The target is a carrier domain-containing protein from Planctomycetia, and the sequence shown may be only one domain of it. Carrier domains are small helical proteins that typically ferry intermediates between enzymes on a flexible arm.

Target sequence: MNVLIEILNEILDDAGRETVSVLSPNLRLKEDLGMDSLEMAVLTVKLEAMTGVDVFANGVVRTIGEIQEQLSA

The binder is a nanobody, a single antibody domain that reaches its target mainly through three loops, CDR1, CDR2 and CDR3, set on a framework. Its residues are numbered straight along the chain, not by an antibody scheme.

Starting binder sequence: EVQLVESGGGVVQPGGSLRLSCAASGSISSITYTAWYRQAPGKQRELVALIRSNGQTISADSVKGRFTISRVNAKDTVYLQMNSLRPEDTALYYCYMYQYRRGIINEYWGQGTLVTVSS

Structure prediction before any mutation:
């Protein structure tokens, strides 16, 4: 959980966007957080390095909740 | 300490091609991904392309179809092939490697190689 928000906020901050203080499961990576496909790739590779889980292994992930489900599985 | 060394920058005409190279001064194990960033004067540094440890590549929409990142698996040498260059591609290009190993994050940056696309 801490890992997800830390990586996400690093990506948002590097892109010059406002970081988030709370990870709502309903937040959408593209529509709400403005992430493009390259930024989502950075997110997934950093998460895989730290957790061992490739959250895009089963296809497209759209929301924070979908990521959280895979990290807890 | 390991250092990244970029090469291949230079001055080209619009429509031209360049191939950037990035080599580590030593061996780096467990690289999560290698990327190229660029920064034009007065602009924010932007991610251009990355290659994952599994070989998957992803490029920014602004360079998609024109730039290709690749890696020589036997060495930690990574290339950026830049085709159909435009004046807006003018920037200092940085090689970047991200390593996560045994709970420790290490980030490696090169000093940059200048690419100038002049009309």
């Amino acid at each position: 959980m801490n890992v997800l928000i830390e990586i996400l906020n690093e990506i948002l901050d590097d892109a010059g966007r406002e970081t988030v203080s709370v990870l709502s499961p309903n937040l959408r990576l593209k529509e709400d957080l403005g992430m493009d496909s390259l930024e989502m790739a950075v997110l997934t590779v950093k998460l895989e390095a730290m957790t061992g889980v490739d959250v895009f292994a089963n296809g497209v992930v759209r929301t924070i909740g979908e990521i959280q489900e895979q990290l807890s599985a | 300490e390991v250092q990244l060394v970029e090469s291949g920058g230079g001055v080209v005409q619009p429509g031209g091609s360049l191939r950037l190279s990035c080599a580590a001064s030593g061996s780096i194990s467990s690289i999560t991904y290698t990327a190229w960033y660029r920064q034009a004067p007065g602009k924010q540094r932007e991610l251009v392309a990355l290659i994952r440890s599994n070989g998957q590549t992803i490029s920014a929409d602004s360079v998609k179809g024109r730039f290709t990142i690749s890696r020589v698996n036997a060495k930690d040498t990574v290339y950026l092939q830049m085709n159909s260059l435009r004046p807006e591609d003018t920037a200092l290009y940085y090689c970047y490697m991200y390593q996560y190993r045994r709970g420790i994050i290490n980030e490696y940056w090169g000093q940059g190689t200048l690419v100038t696309v002049s009309s």

The site on the target has two characters. One part is acidic: E10, D13 and D14 lie on a helix, with A15, G16 and R17 just after them. The other is mostly greasy: L38, A41, V42, V45, A49 and M50 line helical surface, with E39 and the positively charged K46 among them. In the starting model, the binder's T32 and Y33 (CDR1), L50, R52 and I58 (CDR2), and Y98 and Y100 (CDR3) lean mostly on the greasy part, while I105 meets M50 and E107 lies near E10.

Every structure and outcome here is computed; nobody has made or tested these binders, so all effects on binding are predictions.

Problem: T32, a small polar residue in CDR1, is the first position to change, in the starting design. The replacement is T32→P, which swaps it for a rigid, nonpolar ring. Does the loop tolerate it?

Solution: The proline version scores below the starting design, which stays the reference. T32 rests against the target's V45 and A49, whereas the model with P32 gives no trustworthy placement against the target. Without one, the contacts cannot say why proline fares worse.

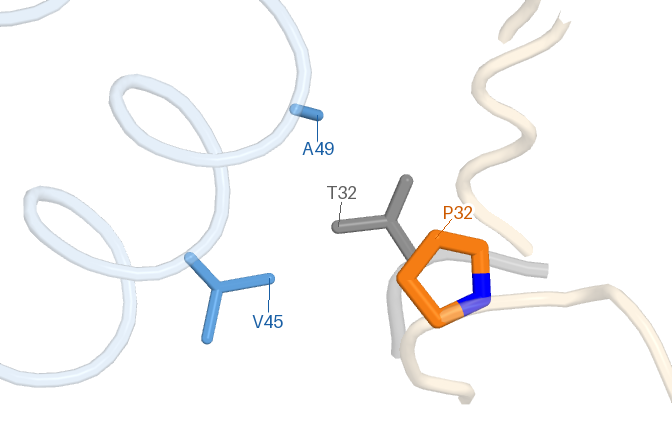
Close-up of T32→P, with the old side chain in gray, the new one in orange and the target's V45 and A49 in blue. The close-ups each come from a single predicted structure, whose polar contacts are dashed; the text goes by what most predictions agree on, which may be fewer bonds.

Problem: R52 sits in CDR2 and carries a positive charge on a long side chain. The replacement R52→T leaves a short, neutral one. How much does the prediction change?

Solution: Hardly at all: the two score about the same, and the starting design is kept. R52 touches the target's V45 and forms salt bridges with E48 and D54, while T52 only grazes V45. Losing two charge pairs at so little predicted cost suggests that they add little here, perhaps because water competes for such charges.

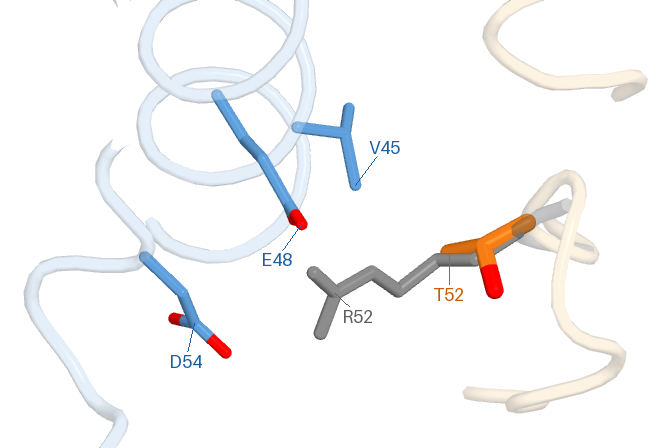
Close-up of R52→T, with the target's V45, E48 and D54.

Problem: E107 lies in CDR3 and is negatively charged. The replacement E107→R reverses that charge in the starting design. What does this do beside the target's acidic helix?

Solution: Predicted affinity is higher, and the R107 version becomes the best design so far. E107 sits near the target's E10, and two negative charges repel. R107 instead makes salt bridges with D13 and D14 and lies against D14. The binder's framework also gains contacts: Y37 with D14, Q44 with R17, and R45 by a hydrogen bond to the backbone of D14. A few contacts elsewhere are lost, including R52's salt bridge with D54. The likeliest reason for the gain is opposite charges meeting where like charges stood.

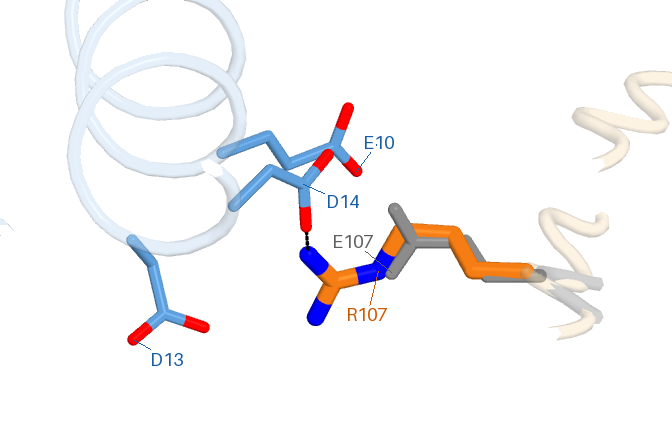
Close-up of E107→R, with the old binder laid onto the new pose and the target's E10, D13 and D14 drawn.

Problem: Y98, also in CDR3, has a large aromatic ring with a polar hydroxyl. The replacement Y98→R brings a long, positively charged chain to the best design so far. Can it stand in for the ring?

Solution: No; this design falls far below the best so far, which is kept. Y98 hydrogen-bonds to the target's E10 and also touches K46 and M50. With R98, the model no longer settles on a reliable pose. A positive charge might suit E10, but it would be unwelcome beside K46, and the aromatic surface is gone.

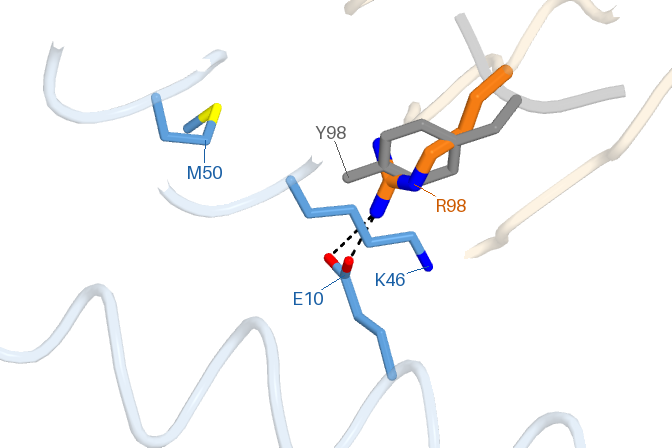
Close-up of Y98→R, with the target's E10, K46 and M50.

Problem: I105 is a greasy CDR3 residue. The replacement I105→T trades it for a smaller side chain with a hydroxyl. Is the lost bulk or the added polarity worth more?

Solution: The threonine version comes out ahead in the prediction and becomes the best design so far. I105 touches the target's E10 and M50; T105 makes a hydrogen bond to E10 instead. The neighboring R107 also gains contact with E10, including a hydrogen bond to its backbone. A polar side chain plausibly suits the charged E10 better than a purely greasy one.

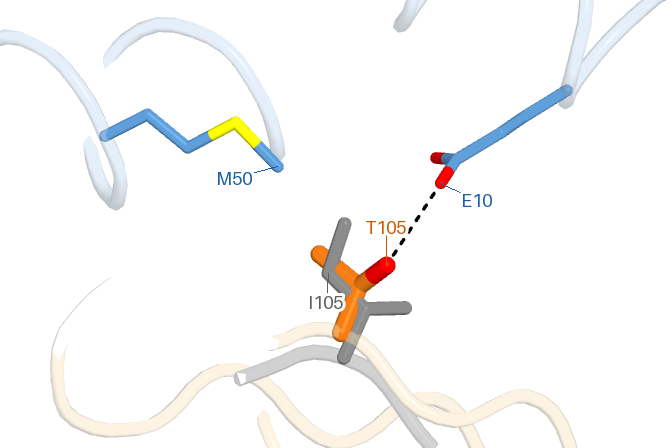
Close-up of I105→T, with the target's E10 and M50.

Problem: Back at position 98 in CDR3, the replacement Y98→D puts a short, negatively charged side chain where the tyrosine is. The target offers both charges nearby. Which one dominates?

Solution: Predicted affinity is far lower, so Y98 stays. D98 does form a salt bridge with the target's K46, but it also brings a negative charge close to E10, where Y98 had a hydrogen bond. R107 picks up a salt bridge with E10, yet the binder's Y37, Q44 and R45 lose contacts with D14, R17 and A15. One new charge pair apparently does not make up for the missing ring and the repulsion.

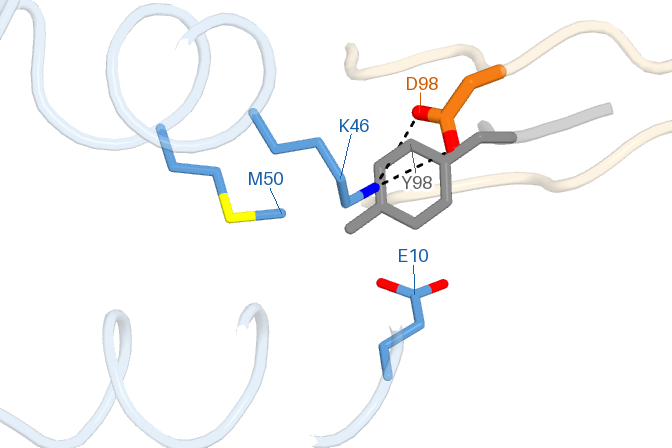
Close-up of Y98→D, with the target's E10, K46 and M50.

Problem: The replacement Y98→E keeps the negative charge but adds length. Does the longer acid do any better against the best design so far?

Solution: It too scores far below, and the tyrosine is retained. E98 makes a salt bridge with the target's K46, but the contacts of Y98 with E10 and M50 are gone. Elsewhere the binding surface shuffles: R52 regains its salt bridge with D54, while Y33 gives up V42 and K46 for V45. The pattern again suggests that charge pairing with K46 is a poor substitute for an aromatic ring.

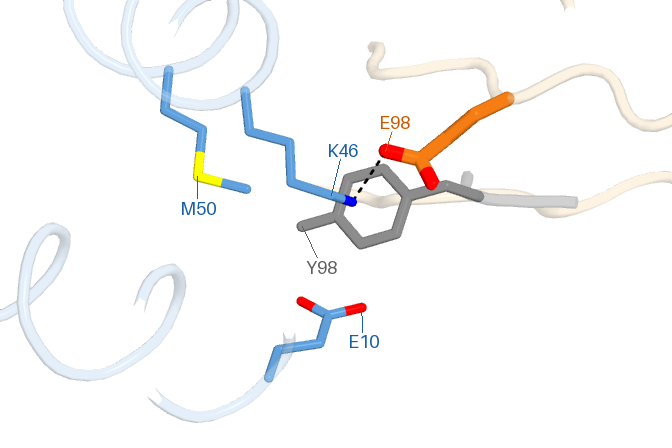
Close-up of Y98→E, with the target's E10, K46 and M50.

Problem: R107 in CDR3 is now part of the best design so far. The replacement R107→G removes its whole side chain. How much rests on it?

Solution: A great deal, it seems, as this design comes out far behind in the prediction and R107 is kept. The arginine forms salt bridges with the target's D13 and D14 and hydrogen-bonds to the backbone of E10. G107 has no side chain to do either, and the modelled pose becomes unreliable. The loss of positive charge beside an acidic helix is the natural explanation.

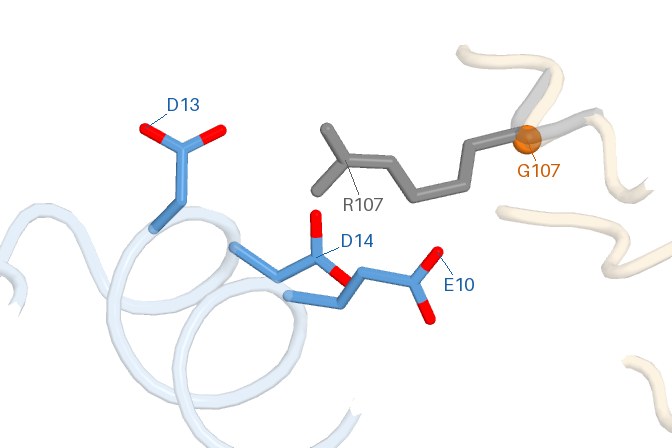
Close-up of R107→G, with the variant laid onto the earlier design's pose and the target's E10, D13 and D14 drawn.

Problem: Y33 is an aromatic residue in CDR1. The replacement Y33→Q gives a smaller, polar side chain without a ring. Is polarity enough at this position?

Solution: The glutamine version scores far below the best design so far, which does not change. Y33 lies against the target's V42 and K46, and no dependable pose survives with Q33. A broad ring can cover both a valine and the carbon chain of a lysine; glutamine offers less surface and more polarity, which probably costs it here.

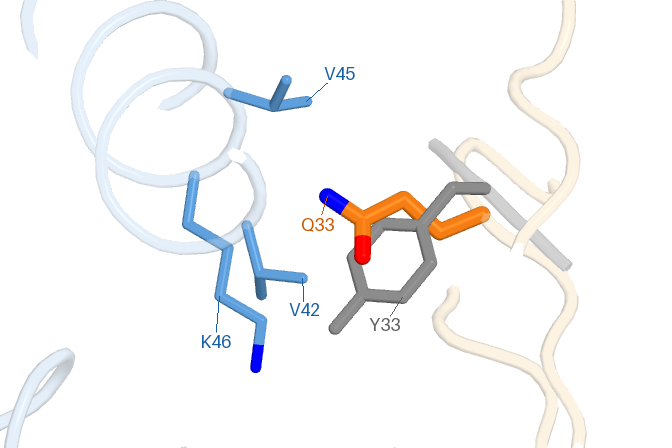
Close-up of Y33→Q, with the target's V42, V45 and K46.

Problem: N106 sits in CDR3 between T105 and R107. The replacement N106→S swaps one small polar residue for a smaller one. Do its neighbors feel it?

Solution: Barely, for the two designs score about the same, and N106 stays. Neither N106 nor S106 holds a steady contact with the target. R107 loses its hydrogen bond to the backbone of E10, without a visible penalty. A mild swap at a position that makes no contact would be expected to matter little.

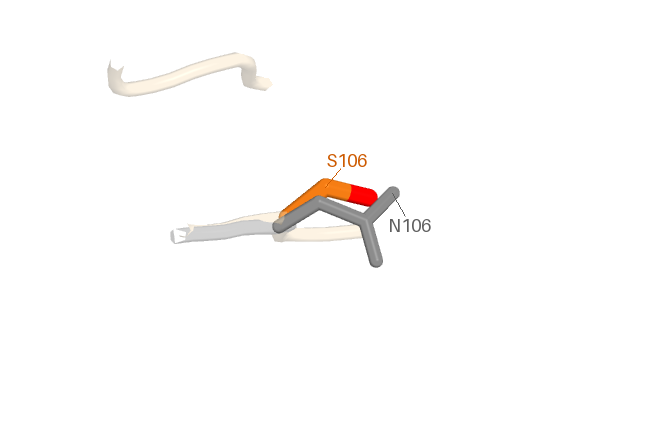
Close-up of N106→S, where no target residue is close enough to be drawn.

Problem: Position 98 in CDR3 comes up again with Y98→L, which is greasy and uncharged but has no ring and no hydroxyl. Is a nonpolar side chain sufficient?

Solution: It is not: predicted affinity is far lower, and Y98 remains. The tyrosine combines a hydrogen bond to the target's E10 with contacts to K46 and M50, while the model with L98 finds no convincing pose. Leucine can offer greasy contact but cannot hydrogen-bond through its side chain, so the position seems to ask for both abilities.

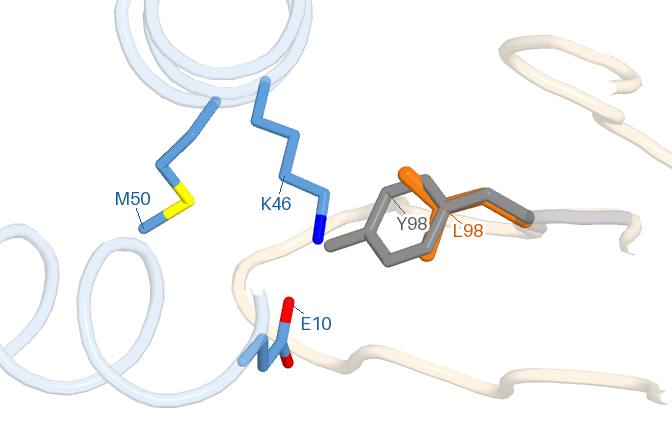
Close-up of Y98→L, with the target's E10, K46 and M50.

Problem: I58 is a greasy residue in CDR2. The replacement I58→D gives the best design so far a negative charge there instead. What happens beside the greasy part of the target?

Solution: The aspartate version scores above its parent and becomes the best design so far. The contacts do not explain this. I58 and D58 both touch the target's L38, and elsewhere two interactions disappear: R52's salt bridge with E48 and R107's hydrogen bond to the backbone of E10. The gain is best taken as a prediction without a clear cause.

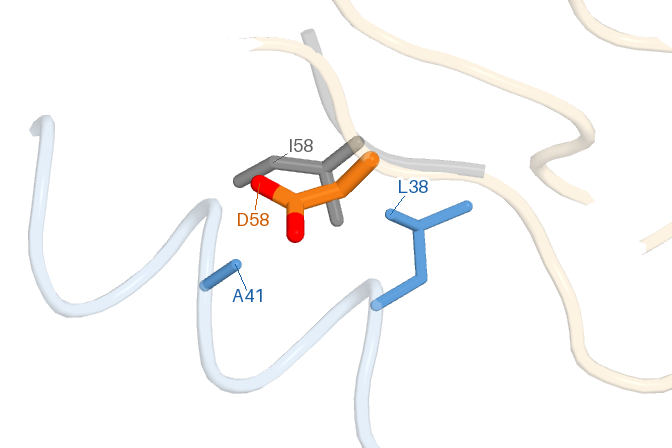
Close-up of I58→D, with the target's L38 and A41.

Problem: Y100 is an aromatic CDR3 residue. The replacement Y100→M exchanges the ring for a flexible, greasy chain. Does this position need an aromatic?

Solution: Apparently not, since the two score about the same; the best design so far keeps Y100. Both Y100 and M100 rest on the target's A49 and M50, and R107 regains its hydrogen bond to the backbone of E10. On a greasy patch like this, a large nonpolar side chain may serve as well as a ring.

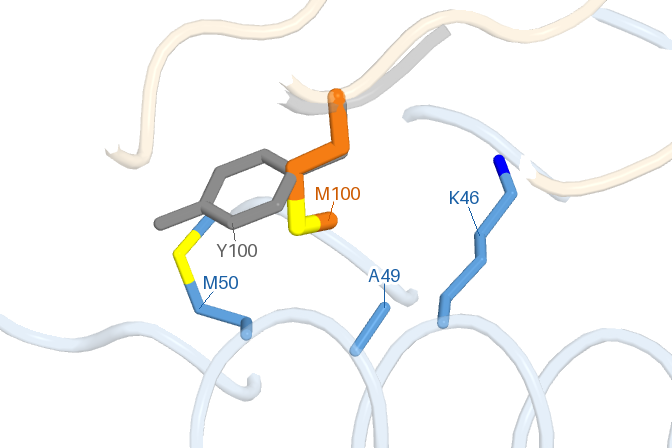
Close-up of Y100→M, with the target's K46, A49 and M50.

Problem: L50 lies in CDR2 and is greasy. The replacement L50→R introduces a longer, positively charged side chain. Can the surface accommodate it?

Solution: This design drops far below the best so far, and L50 is kept. The leucine sits against the target's L38, a greasy partner for a greasy residue. With R50 the model gives no pose to rely on. Placing a charge against a nonpolar surface is the probable problem.

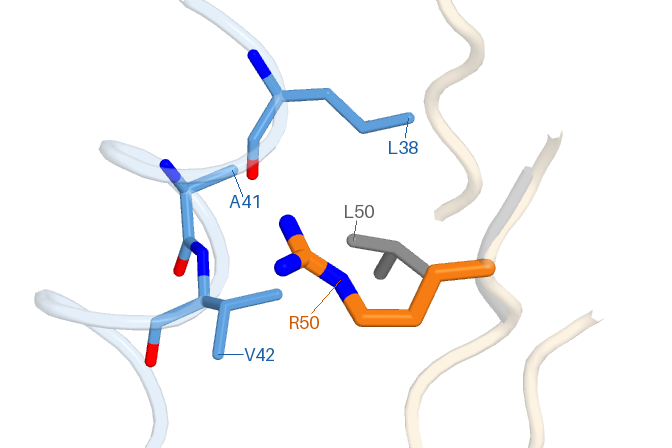
Close-up of L50→R, with the variant laid onto the earlier design's pose and the target's L38, A41 and V42 drawn.

Problem: One more replacement comes at position 98 in CDR3: Y98→W. Tryptophan is aromatic like tyrosine, but larger, and it has a polar NH in place of the hydroxyl. Is the extra size a help or a clash?

Solution: A help, by this prediction: the tryptophan version comes out ahead and is the new best design so far. W98 keeps a hydrogen bond to the target's E10 and the contacts with K46 and M50, and adds A49. Nearby, Y33 gains V45 and T105 gains M50. A larger ring that still has a polar group likely covers more of the greasy surface without giving up E10.

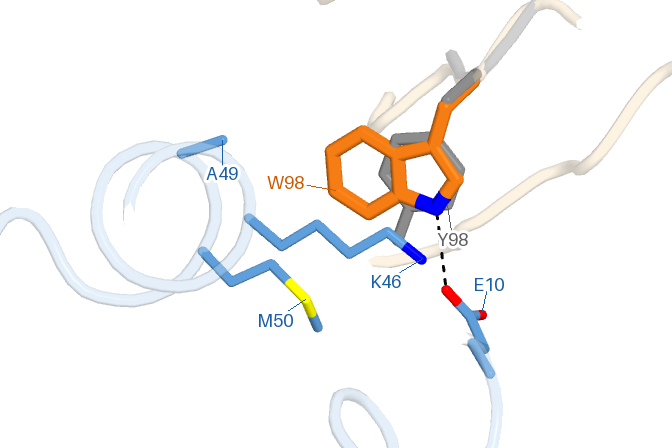
Close-up of Y98→W, with the target's E10, K46, A49 and M50.

Problem: The replacement R107→Y, in CDR3, takes away the arginine's charge but leaves a sizeable aromatic side chain with a hydroxyl. Can size compensate for charge?

Solution: Predicted affinity is far lower, so R107 stays. The arginine's salt bridges with the target's D13 and D14 vanish, and Y107 has only a slight contact with E10. T105 loses its hydrogen bond to E10 as well. As with glycine, the missing positive charge is the simplest explanation.

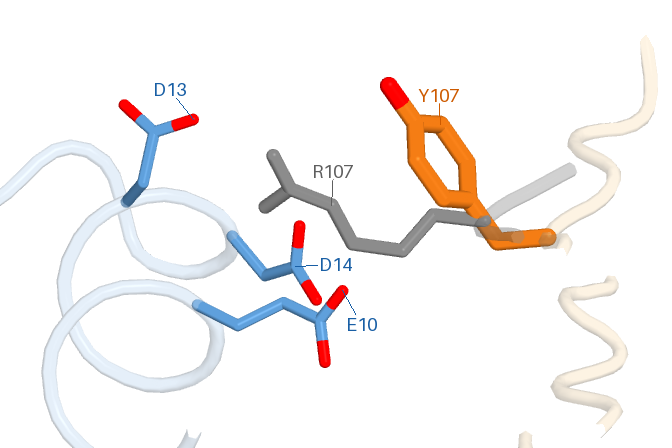
Close-up of R107→Y, with the target's E10, D13 and D14.

Problem: D58 in CDR2 is now an acid. The replacement D58→E keeps the charge and lengthens the side chain. Does the extra length count?

Solution: Not noticeably; the designs score about the same, and D58 is retained. D58 rests against the target's L38, while E58 has only faint contact with L38 and A41. The shared negative charge may be why they are so alike, though the contacts do not show what it does.

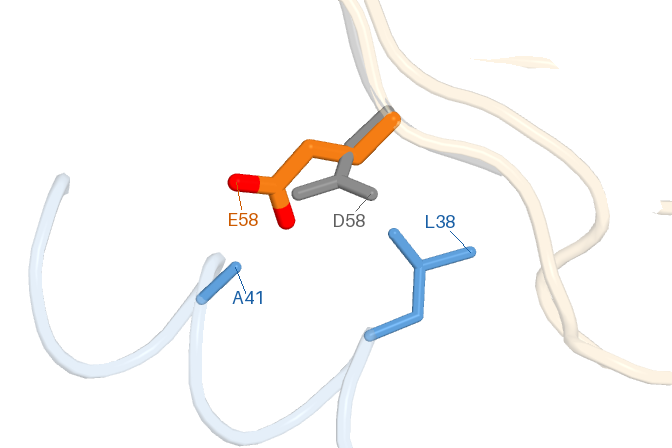
Close-up of D58→E, with the target's L38 and A41.

The overall best is therefore the version carrying E107→R, I105→T, I58→D and Y98→W. It scores far above the starting design, and its modelled interface is a confident one.

Final binder sequence: EVQLVESGGGVVQPGGSLRLSCAASGSISSITYTAWYRQAPGKQRELVALIRSNGQTDSADSVKGRFTISRVNAKDTVYLQMNSLRPEDTALYYCYMWQYRRGITNRYWGQGTLVTVSS

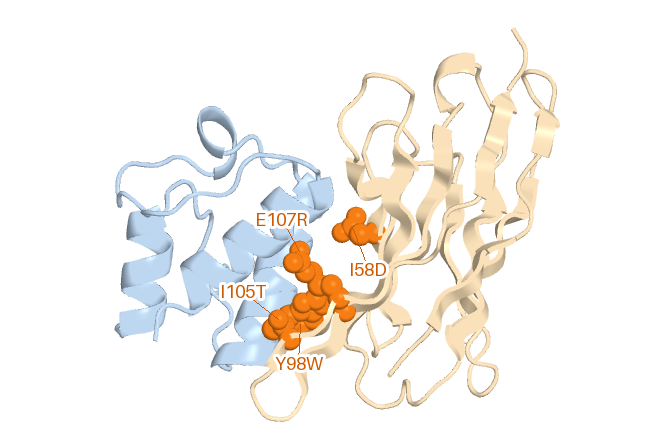
The whole final complex, with the target in pale blue, the binder in pale orange, and the side chains that differ from the start as orange spheres.

What, then, does this target want from a binder? The predictions favor a positive charge facing the acidic helix. Arginine at position 107 pairs with D13 and D14, while glutamate, glycine and tyrosine there all score lower. Beside it, position 105 favors threonine, which can hydrogen-bond to E10, over isoleucine.

Position 98 favors a large aromatic side chain that can also hydrogen-bond to E10 while covering K46 and M50. Tryptophan scores above tyrosine, and arginine, aspartate, glutamate and leucine all fall far behind. A salt bridge with K46 does not rescue the two acids.

Against the greasy surface, the predictions favor keeping Y33 near V42, V45 and K46, and L50 against L38. Position 100 is more forgiving, as tyrosine and methionine do equally well on A49 and M50. Position 58 favors an acid over isoleucine, with aspartate and glutamate about equal, for reasons the contacts leave open.

The things to avoid are negative charge near E10, arginine at position 50, glutamine at 33 and proline at 32. Salt bridges from position 52 to E48 and D54 look dispensable, and N106 tolerates serine. The framework residues Y37, Q44, R45 and L47 also touch the target in the final model, but no replacement tests them here, so their importance remains open.